# Designing a helical minibinder against a hemerythrin-like protein

The target was a hemerythrin-like domain-containing protein from Alphaproteobacteria. Its binding site lay mostly on helices and combined an aromatic patch with a polar, arginine-rich surface.

Target sequence: MQWSQQMSVGIPEIDDDHKQLIRVINRLEADANDETRLHALRQSLRGLQRYAEFHFAREERVMAACDYPGLDEHKTEHRDFVARIAELNRRLAENPDHATSEVNDALLSFLKDWLTHHILIEDKAYQPYAEESPAAREAAKSFQAAEIWWGQ

Starting binder, 65 residues: QSISKDKMKKLIKRYGFMSLFKLIQDAFDGEGRDEFRRIFGFSPSSPKELYDLFDIFFDAFDELA

Computed backbone of the complex, before any changes:
Amino acid sequence: MQWSQQMSVGIPEIDDDHKQLIRVINRLEADANDETRLHALRQSLRGLQRYAEFHFAREERVMAACDYPGLDEHKTEHRDFVARIAELNRRLAENPDHATSEVNDALLSFLKDWLTHHILIEDKAYQPYAEESPAAREAAKSFQAAEIWWGQ
Amino acid sequence: QSISKDKMKKLIKRYGFMSLFKLIQDAFDGEGRDEFRRIFGFSPSSPKELYDLFDIFFDAFDELA
């Protein structure tokens, strides 16, 4: 999976988040079907869940700051994705040796298709509201400084 | 080379999860070497050191969360 300028939503912090999510998915694909990479697969899936949670929280702050009317629907998409990855990580914490069977072609296709649609359709829909909003740009920029206190 | 979990917790509090995650990911691609050394105090010599660092990173984060 390759990031392209077409995926840009006009907010540097969001574009960078998307690039990192693509890197994680590509690492999962590179290590897929390799029993010597079980630990690496587990780390990548843990990273996918946590990075997505922080990225989605940033996006939701951006959408809220510019009064994007589709915010509630967009949040639902975020919650459904995180729930699916969190359940997978919960199963692998109980049965770590299953990482190569769980990271299969169906999962990899799902991750790539989901992220492509999310960026090009769902996130592009908020771009006109956010990119011209000083409040939304500040929300994206300041999020990194605030993320630590989320660690309840 | 490694760092203690307590030092990693301090780094996460100072720099945040996303910035440190990106920095370790950059190191897998041979990028960000100067920043990596400045923050973590060593230069990675093998992929194994980066996987070990990720273990400390995720464990430290989970204890803070």

All structures and binding effects here were predicted by a model, and none is an experimental finding. Each variant was built on the best design so far, called the baseline, and compared with it.

## Helices 2 and 4 of the binder

The first variant combined D26N and Y51R. Binder D26, in helix 2, formed a salt bridge with target R23, while binder Y51, in helix 4, lay against target A40 and hydrogen-bonded to R37 and Q43. Our model suggested that the pair hindered recognition of the target, so the baseline stayed. N26 bonded to target R27, the new arginine only grazed H39 and Q43, and the binder shifted, with its F17 leaving target Y51 and F54. A positive charge may have suited this arginine-rich face poorly, though either swap could have been responsible.

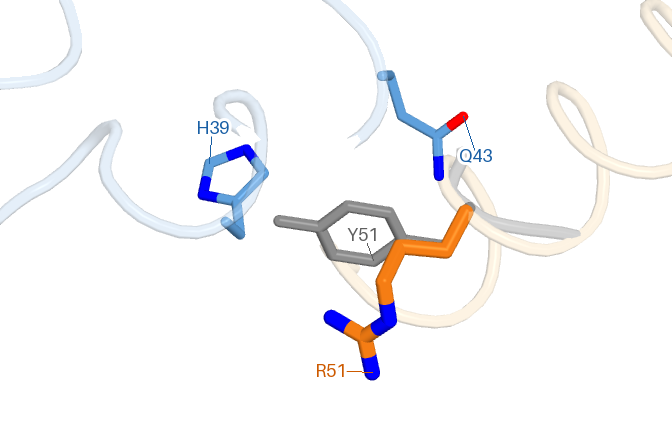
Y51R near target H39 and Q43, with the old binder laid onto the new pose, the old side chain gray, the new one orange and target residues blue. In every panel, a dashed line is a polar contact in that particular model; some don't hold up in repeat predictions, and the text doesn't count them.

Q25N shortened a helix 2 side chain that hydrogen-bonded to target R27, at a position whose backbone bonded to R23. The predicted outcome for engagement of the target was an improvement, and this variant became the baseline. N25 kept a bond to R27, rested against R23 and bonded to both the side chain and backbone of target Q20. Elsewhere, binder D26 reached target Q20, and binder Y51 met R27 and D31. The shorter amide probably held its polar groups at a better distance for this network.

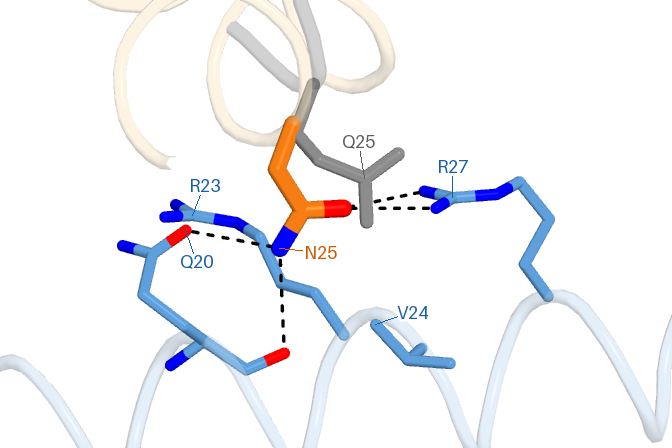
Q25N among target Q20, R23, V24 and R27.

M18Q, F21M and K22R were made together in helix 2. Binder M18 lay among target Y51, F54, H55, R58, F143 and A145; binder F21 covered target V24, G47 and Y51; and binder K22 touched Q20. Predicted affinity fell sharply relative to the baseline, and the swaps were dropped. The model could not place this binder reliably, leaving no new contacts to interpret. Putting an amide in a largely nonpolar patch while removing a neighboring ring plausibly weakened the core of the interface.

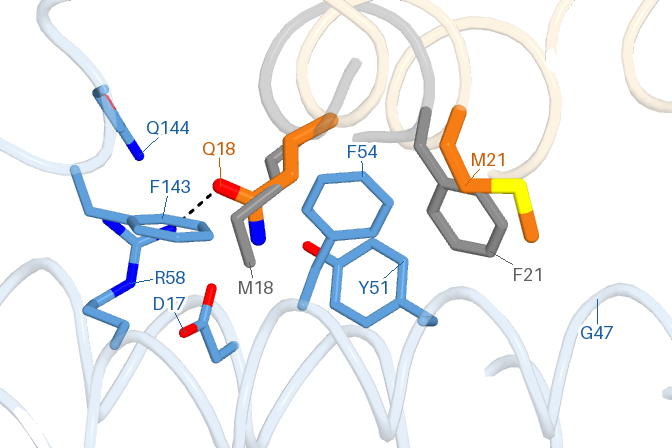
M18Q and F21M, with target residues including G47, Y51, F54, R58 and F143.

Y51W enlarged the binder's helix 4 tyrosine, which by then touched target R27, R37, A40 and Q43 and hydrogen-bonded to D31, R37 and Q43. The model suggested that this swap impaired recognition, and tyrosine stayed. Tryptophan still rested on R27, A40 and Q43 but made none of the hydrogen bonds. The position seemed to need a suitably placed polar group as well as a ring.

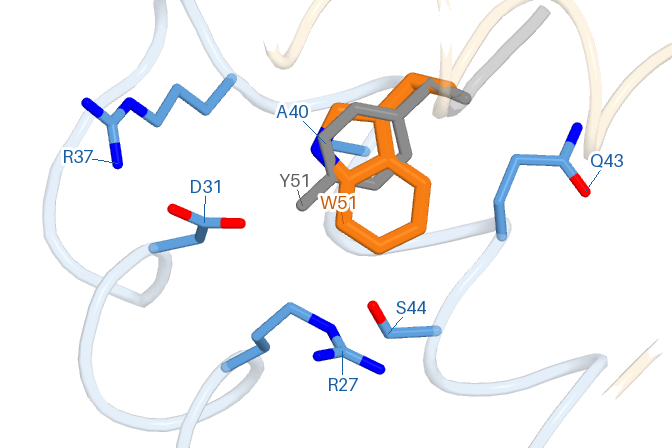
Y51W beside target R27, D31, R37, A40 and Q43.

F17L replaced a helix 2 ring that sat against target R50, Y51 and F54. The computed outcome for engagement was a large loss, so it was not kept. Leucine held on to target F54 and met A145 and A146, but left R50 and Y51. Hydrophobicity alone was apparently insufficient where a flat ring could span an arginine and aromatic neighbors.

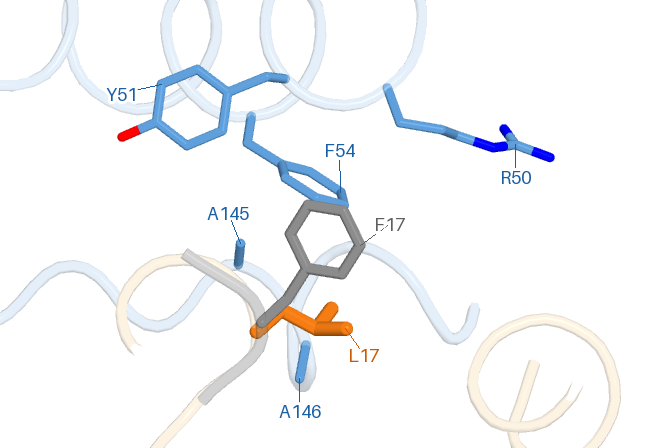
F17L with target R50, Y51, F54, A145 and A146.

Another helix 2 variant paired F21I, at the ring covering target V24, G47 and Y51, with D29S, at a salt bridge to target R23. Modelled affinity dropped far below that of the baseline, which was retained. No dependable binding arrangement emerged. Isoleucine may have filled the space over G47 poorly, and serine removed a complementary charge, but their effects could not be separated.

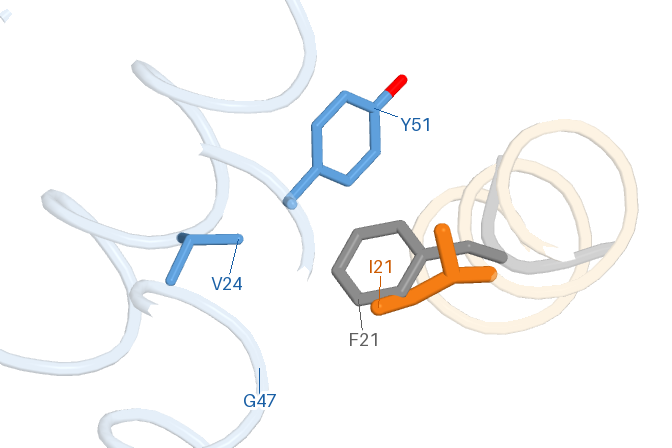
F21I with target V24, G47 and Y51.

## Helix 4 and the polar edges

P47K, L53A and D55G all fell in binder helix 4. P47 and L53 had no lasting target contact, while D55 hydrogen-bonded to target H39 and Q43. Our model suggested that the set enhanced recognition, and it became the baseline. K47 brushed target D31, A53 stayed out of contact, and G55 only skimmed Q43 and R46. Binder D52 now bonded to target H39, D59 paired with R46 and F61 regained contact with R50, although binder Y51 lost its bonds to R37 and Q43. Removing the D55 side chain may have let the helix settle differently, but no swap was tested alone.

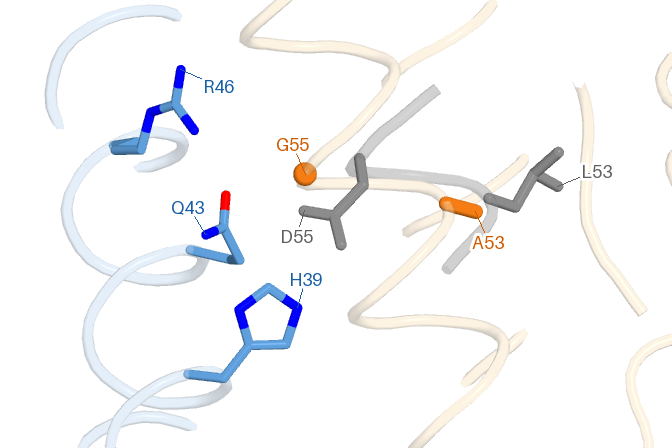
D55G and L53A, with target H39, Q43 and R46.

D26S, E31Q and F61W came next. Binder D26 and the loop residue E31 both formed salt bridges with target R23, and D26 also bonded to Q20; F61, in helix 4, touched target R50, F54 and W150. The predicted outcome for engagement was essentially no change, and the baseline stood. S26 and Q31 each hydrogen-bonded to R23, W61 lay against target F54 and W149, and binder K22 gained a salt bridge to D16. Neutral partners seemed adequate for R23, with binder D29 still present, though gains and losses may have cancelled.

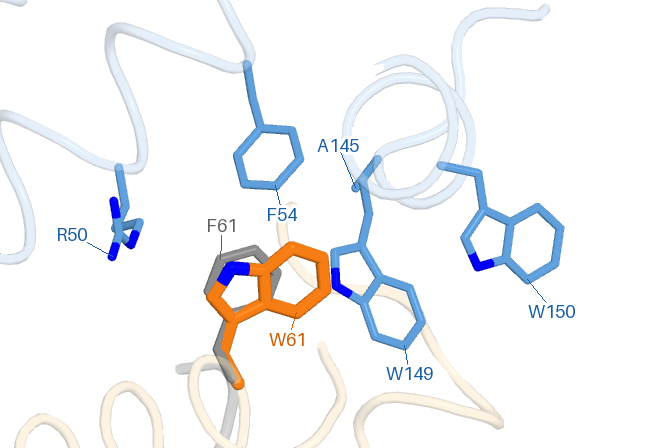
F61W with target R50, F54, A145, W149 and W150.

F21Y added a hydroxyl to the binder ring over target V24, G47 and Y51. With it came two helix 4 swaps: D62E, at salt bridges to target R46 and R50, and L64D, at a contact with target W150. Predicted affinity fell, and none was carried forward. Y21 lost V24, E62 paired only with R46, and D64 had no stable partner. Added polarity at nonpolar contacts and a longer acid that missed R50 were both plausible costs.

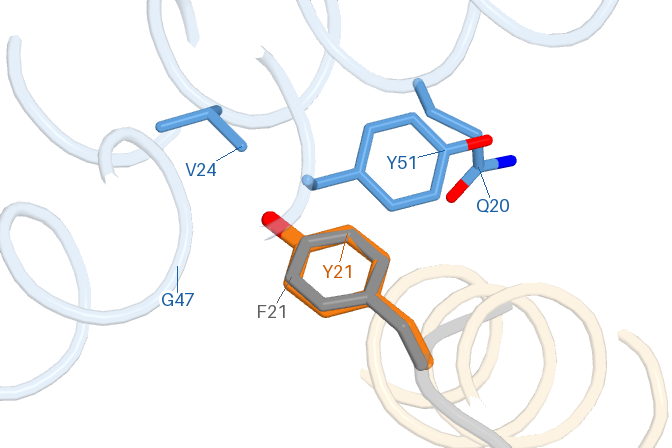
F21Y with target Q20, V24, G47 and Y51.

F54N changed a binder helix 4 residue that made only glancing contact with target R27 and Q43. The model suggested little effect on recognition, so phenylalanine stayed. N54 rested on Q43 and hydrogen-bonded to it, but binder D26 lost its bond to target Q20, N25 its bond to the Q20 backbone, and D52 its bond to H39. The new interaction may simply have been offset.

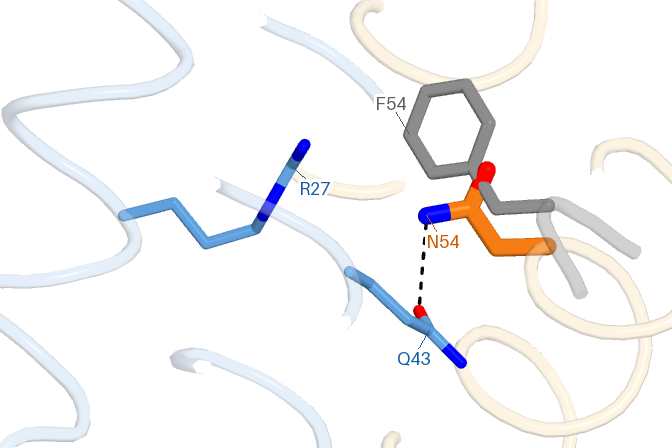
F54N near target R27 and Q43.

F28L altered a helix 2 residue lying against target R27, and R33K a helix 3 residue with no persistent target contact. The computed outcome for engagement was about level, and neither was adopted. Leucine also rested on R27, K33 stayed out of contact, and binder D29 gained a salt bridge to R27. An aliphatic side chain seemed sufficient at position 28.

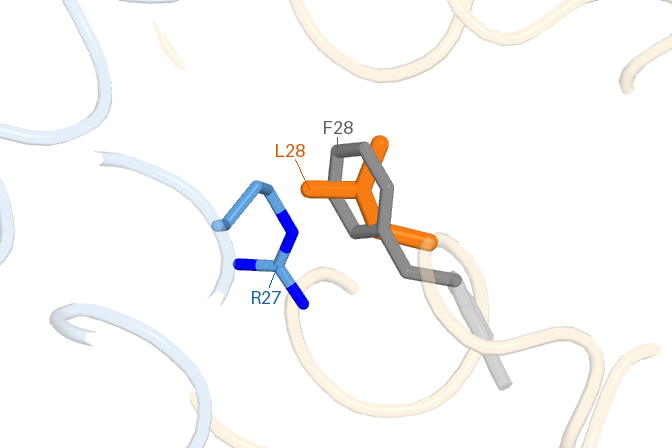
F28L beside target R27.

## The binder's rings and their neighbors

F17Y and F28Y added hydroxyls to the helix 2 ring on target R50, Y51 and F54 and to the one on R27. Modelled affinity fell steeply, and the baseline was unchanged. Y28 kept R27 and gained a bond to target D31, whereas Y17 lost target Y51, and some of the binder's bonds to Q20 disappeared. The loss of Y51 echoed F17L and hinted that position 17 needed a close fit, although this pair did not isolate it.

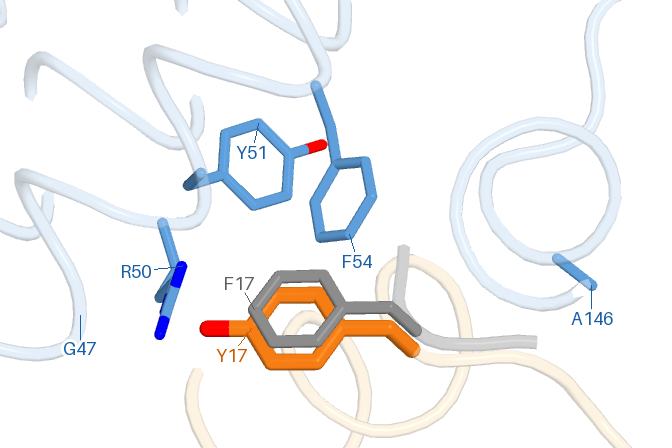
F17Y with target G47, R50, Y51, F54 and A146.

F21V, on its own, changed the binder residue covering target V24, G47 and Y51. Our model suggested that it severely hindered recognition, so F21 was kept. Valine touched only Y51, and some nearby bonds to target Q20 were lost. Because glycine has no side chain, target G47 probably left a hollow that a broad, nonpolar ring filled best. That reading also fitted the variants carrying methionine, isoleucine or tyrosine here.

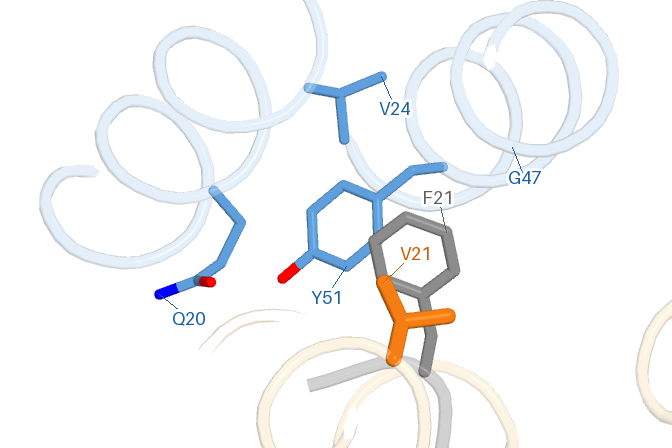
F21V with target Q20, V24, G47 and Y51.

N25W replaced the binder amide bonded to target Q20 and R27, while Y51S replaced the binder ring that lay on R27 and A40 and bonded to D31. The predicted outcome for engagement was a heavy loss, and both were discarded. W25 spread across target Q20, R23, V24, R27 and S44 without hydrogen bonding. S51 touched H39 and A40, with a backbone bond to H39, but missed R27 and D31, and binder E31 lost its salt bridge to R23. Broader contact apparently could not replace the specific polar interactions.

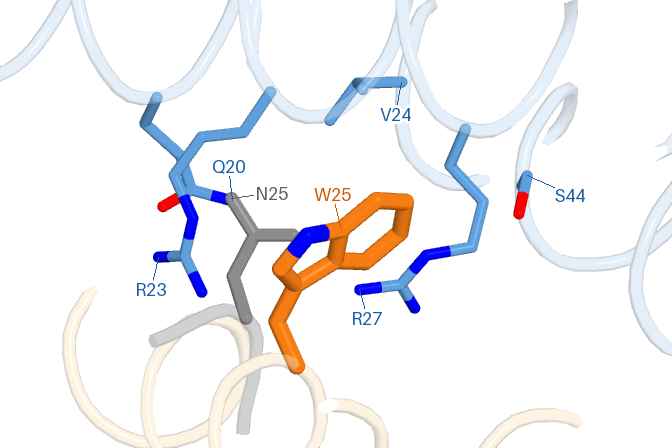
N25W among target Q20, R23, V24, R27 and S44.

## The R23 contact and the binder's outer helices

R14K changed a helix 1 residue with no stable target contact, and D26N neutralized the helix 2 acid that bonded to target Q20 and paired with R23. Predicted affinity rose, making this variant the baseline. K14 remained out of contact, while N26 hydrogen-bonded to both Q20 and R23. Binder K22 gained a salt bridge to target D16, as it had in the D26S variant, so removing the nearby acid may have freed that lysine. Neither swap was isolated, and D26N had earlier fared worse alongside Y51R on a different baseline.

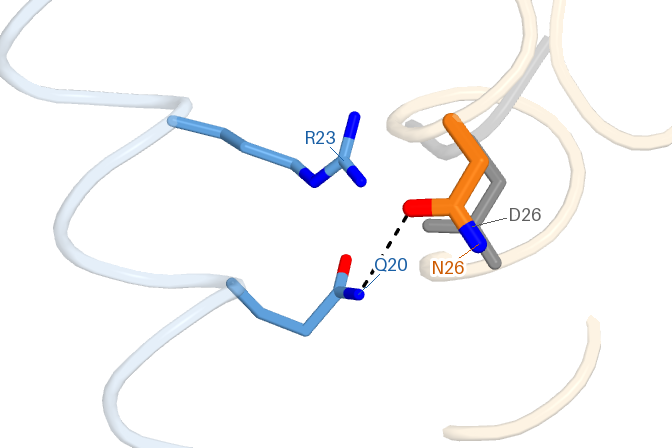
D26N with target Q20 and R23.

R37K exchanged one basic residue for another in binder helix 3, where the arginine had no steady hold on the target. The model suggested that recognition was essentially unaffected, and the swap was not adopted. Lysine made no lasting contact either, consistent with a position outside the interface.

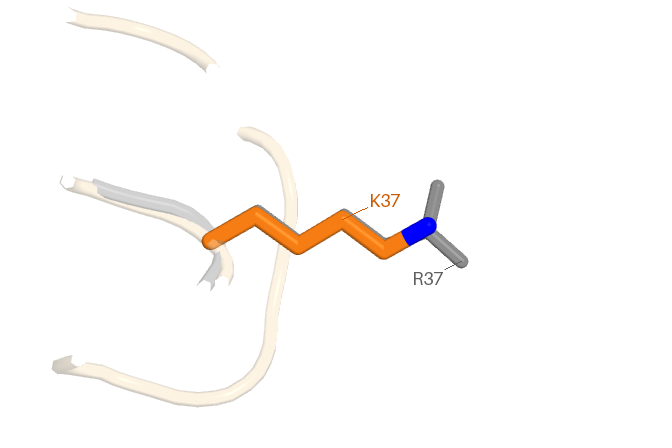
R37K, with no target residue close enough to be drawn.

## The resulting interface

The best design carried R14K, Q25N, D26N, P47K, L53A and D55G. It was predicted to bind far better than the starting binder, with a confidently modelled interface.

Final binder: QSISKDKMKKLIKKYGFMSLFKLINNAFDGEGRDEFRRIFGFSPSSKKELYDAFGIFFDAFDELA

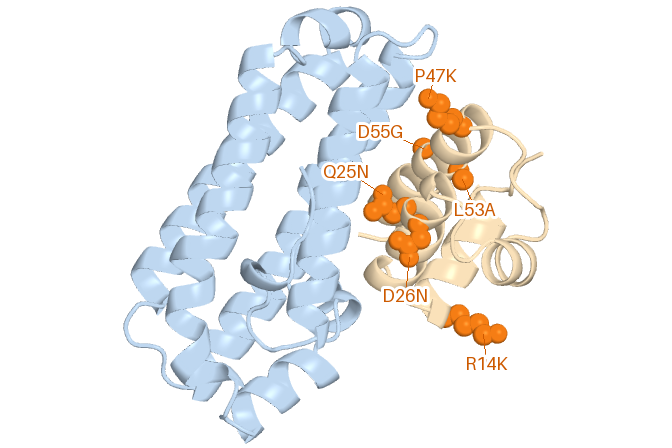
The whole final complex, with the target pale blue, the binder pale orange and side chains that differ from the start shown as orange spheres.

The predictions favored a nonpolar core on binder helix 2: phenylalanine at 17 against target R50, Y51 and F54, phenylalanine at 21 over V24, G47 and Y51, and methionine at 18 beside them, though M18 was never changed alone. Next to that core they favored asparagine at 25, bonded to target Q20 and R27. Neutral N26 and the acids D29 and E31 met target R23, and binder K22 paired with D16.

On helix 4, they favored tyrosine at 51, lying on target R27 and bonding to D31. In the best design, binder K47 paired with target D31 and D34, D52 bonded to H39, D59 paired with R46, and D62 with R46 and R50. Binder F58 covered target R46 and G47, while F61 and L64 rested on W149. Binder positions 28, 33, 37 and 54 appeared tolerant of the swaps tried.

The clearest things to avoid were smaller aliphatic residues at binder 17 or 21 and tryptophan at 51. With less certainty, since they came in combinations, the predictions also disfavored added polarity in the nonpolar core, bulk at 25, arginine or serine at 51, a longer acid at 62 and an acid at 64.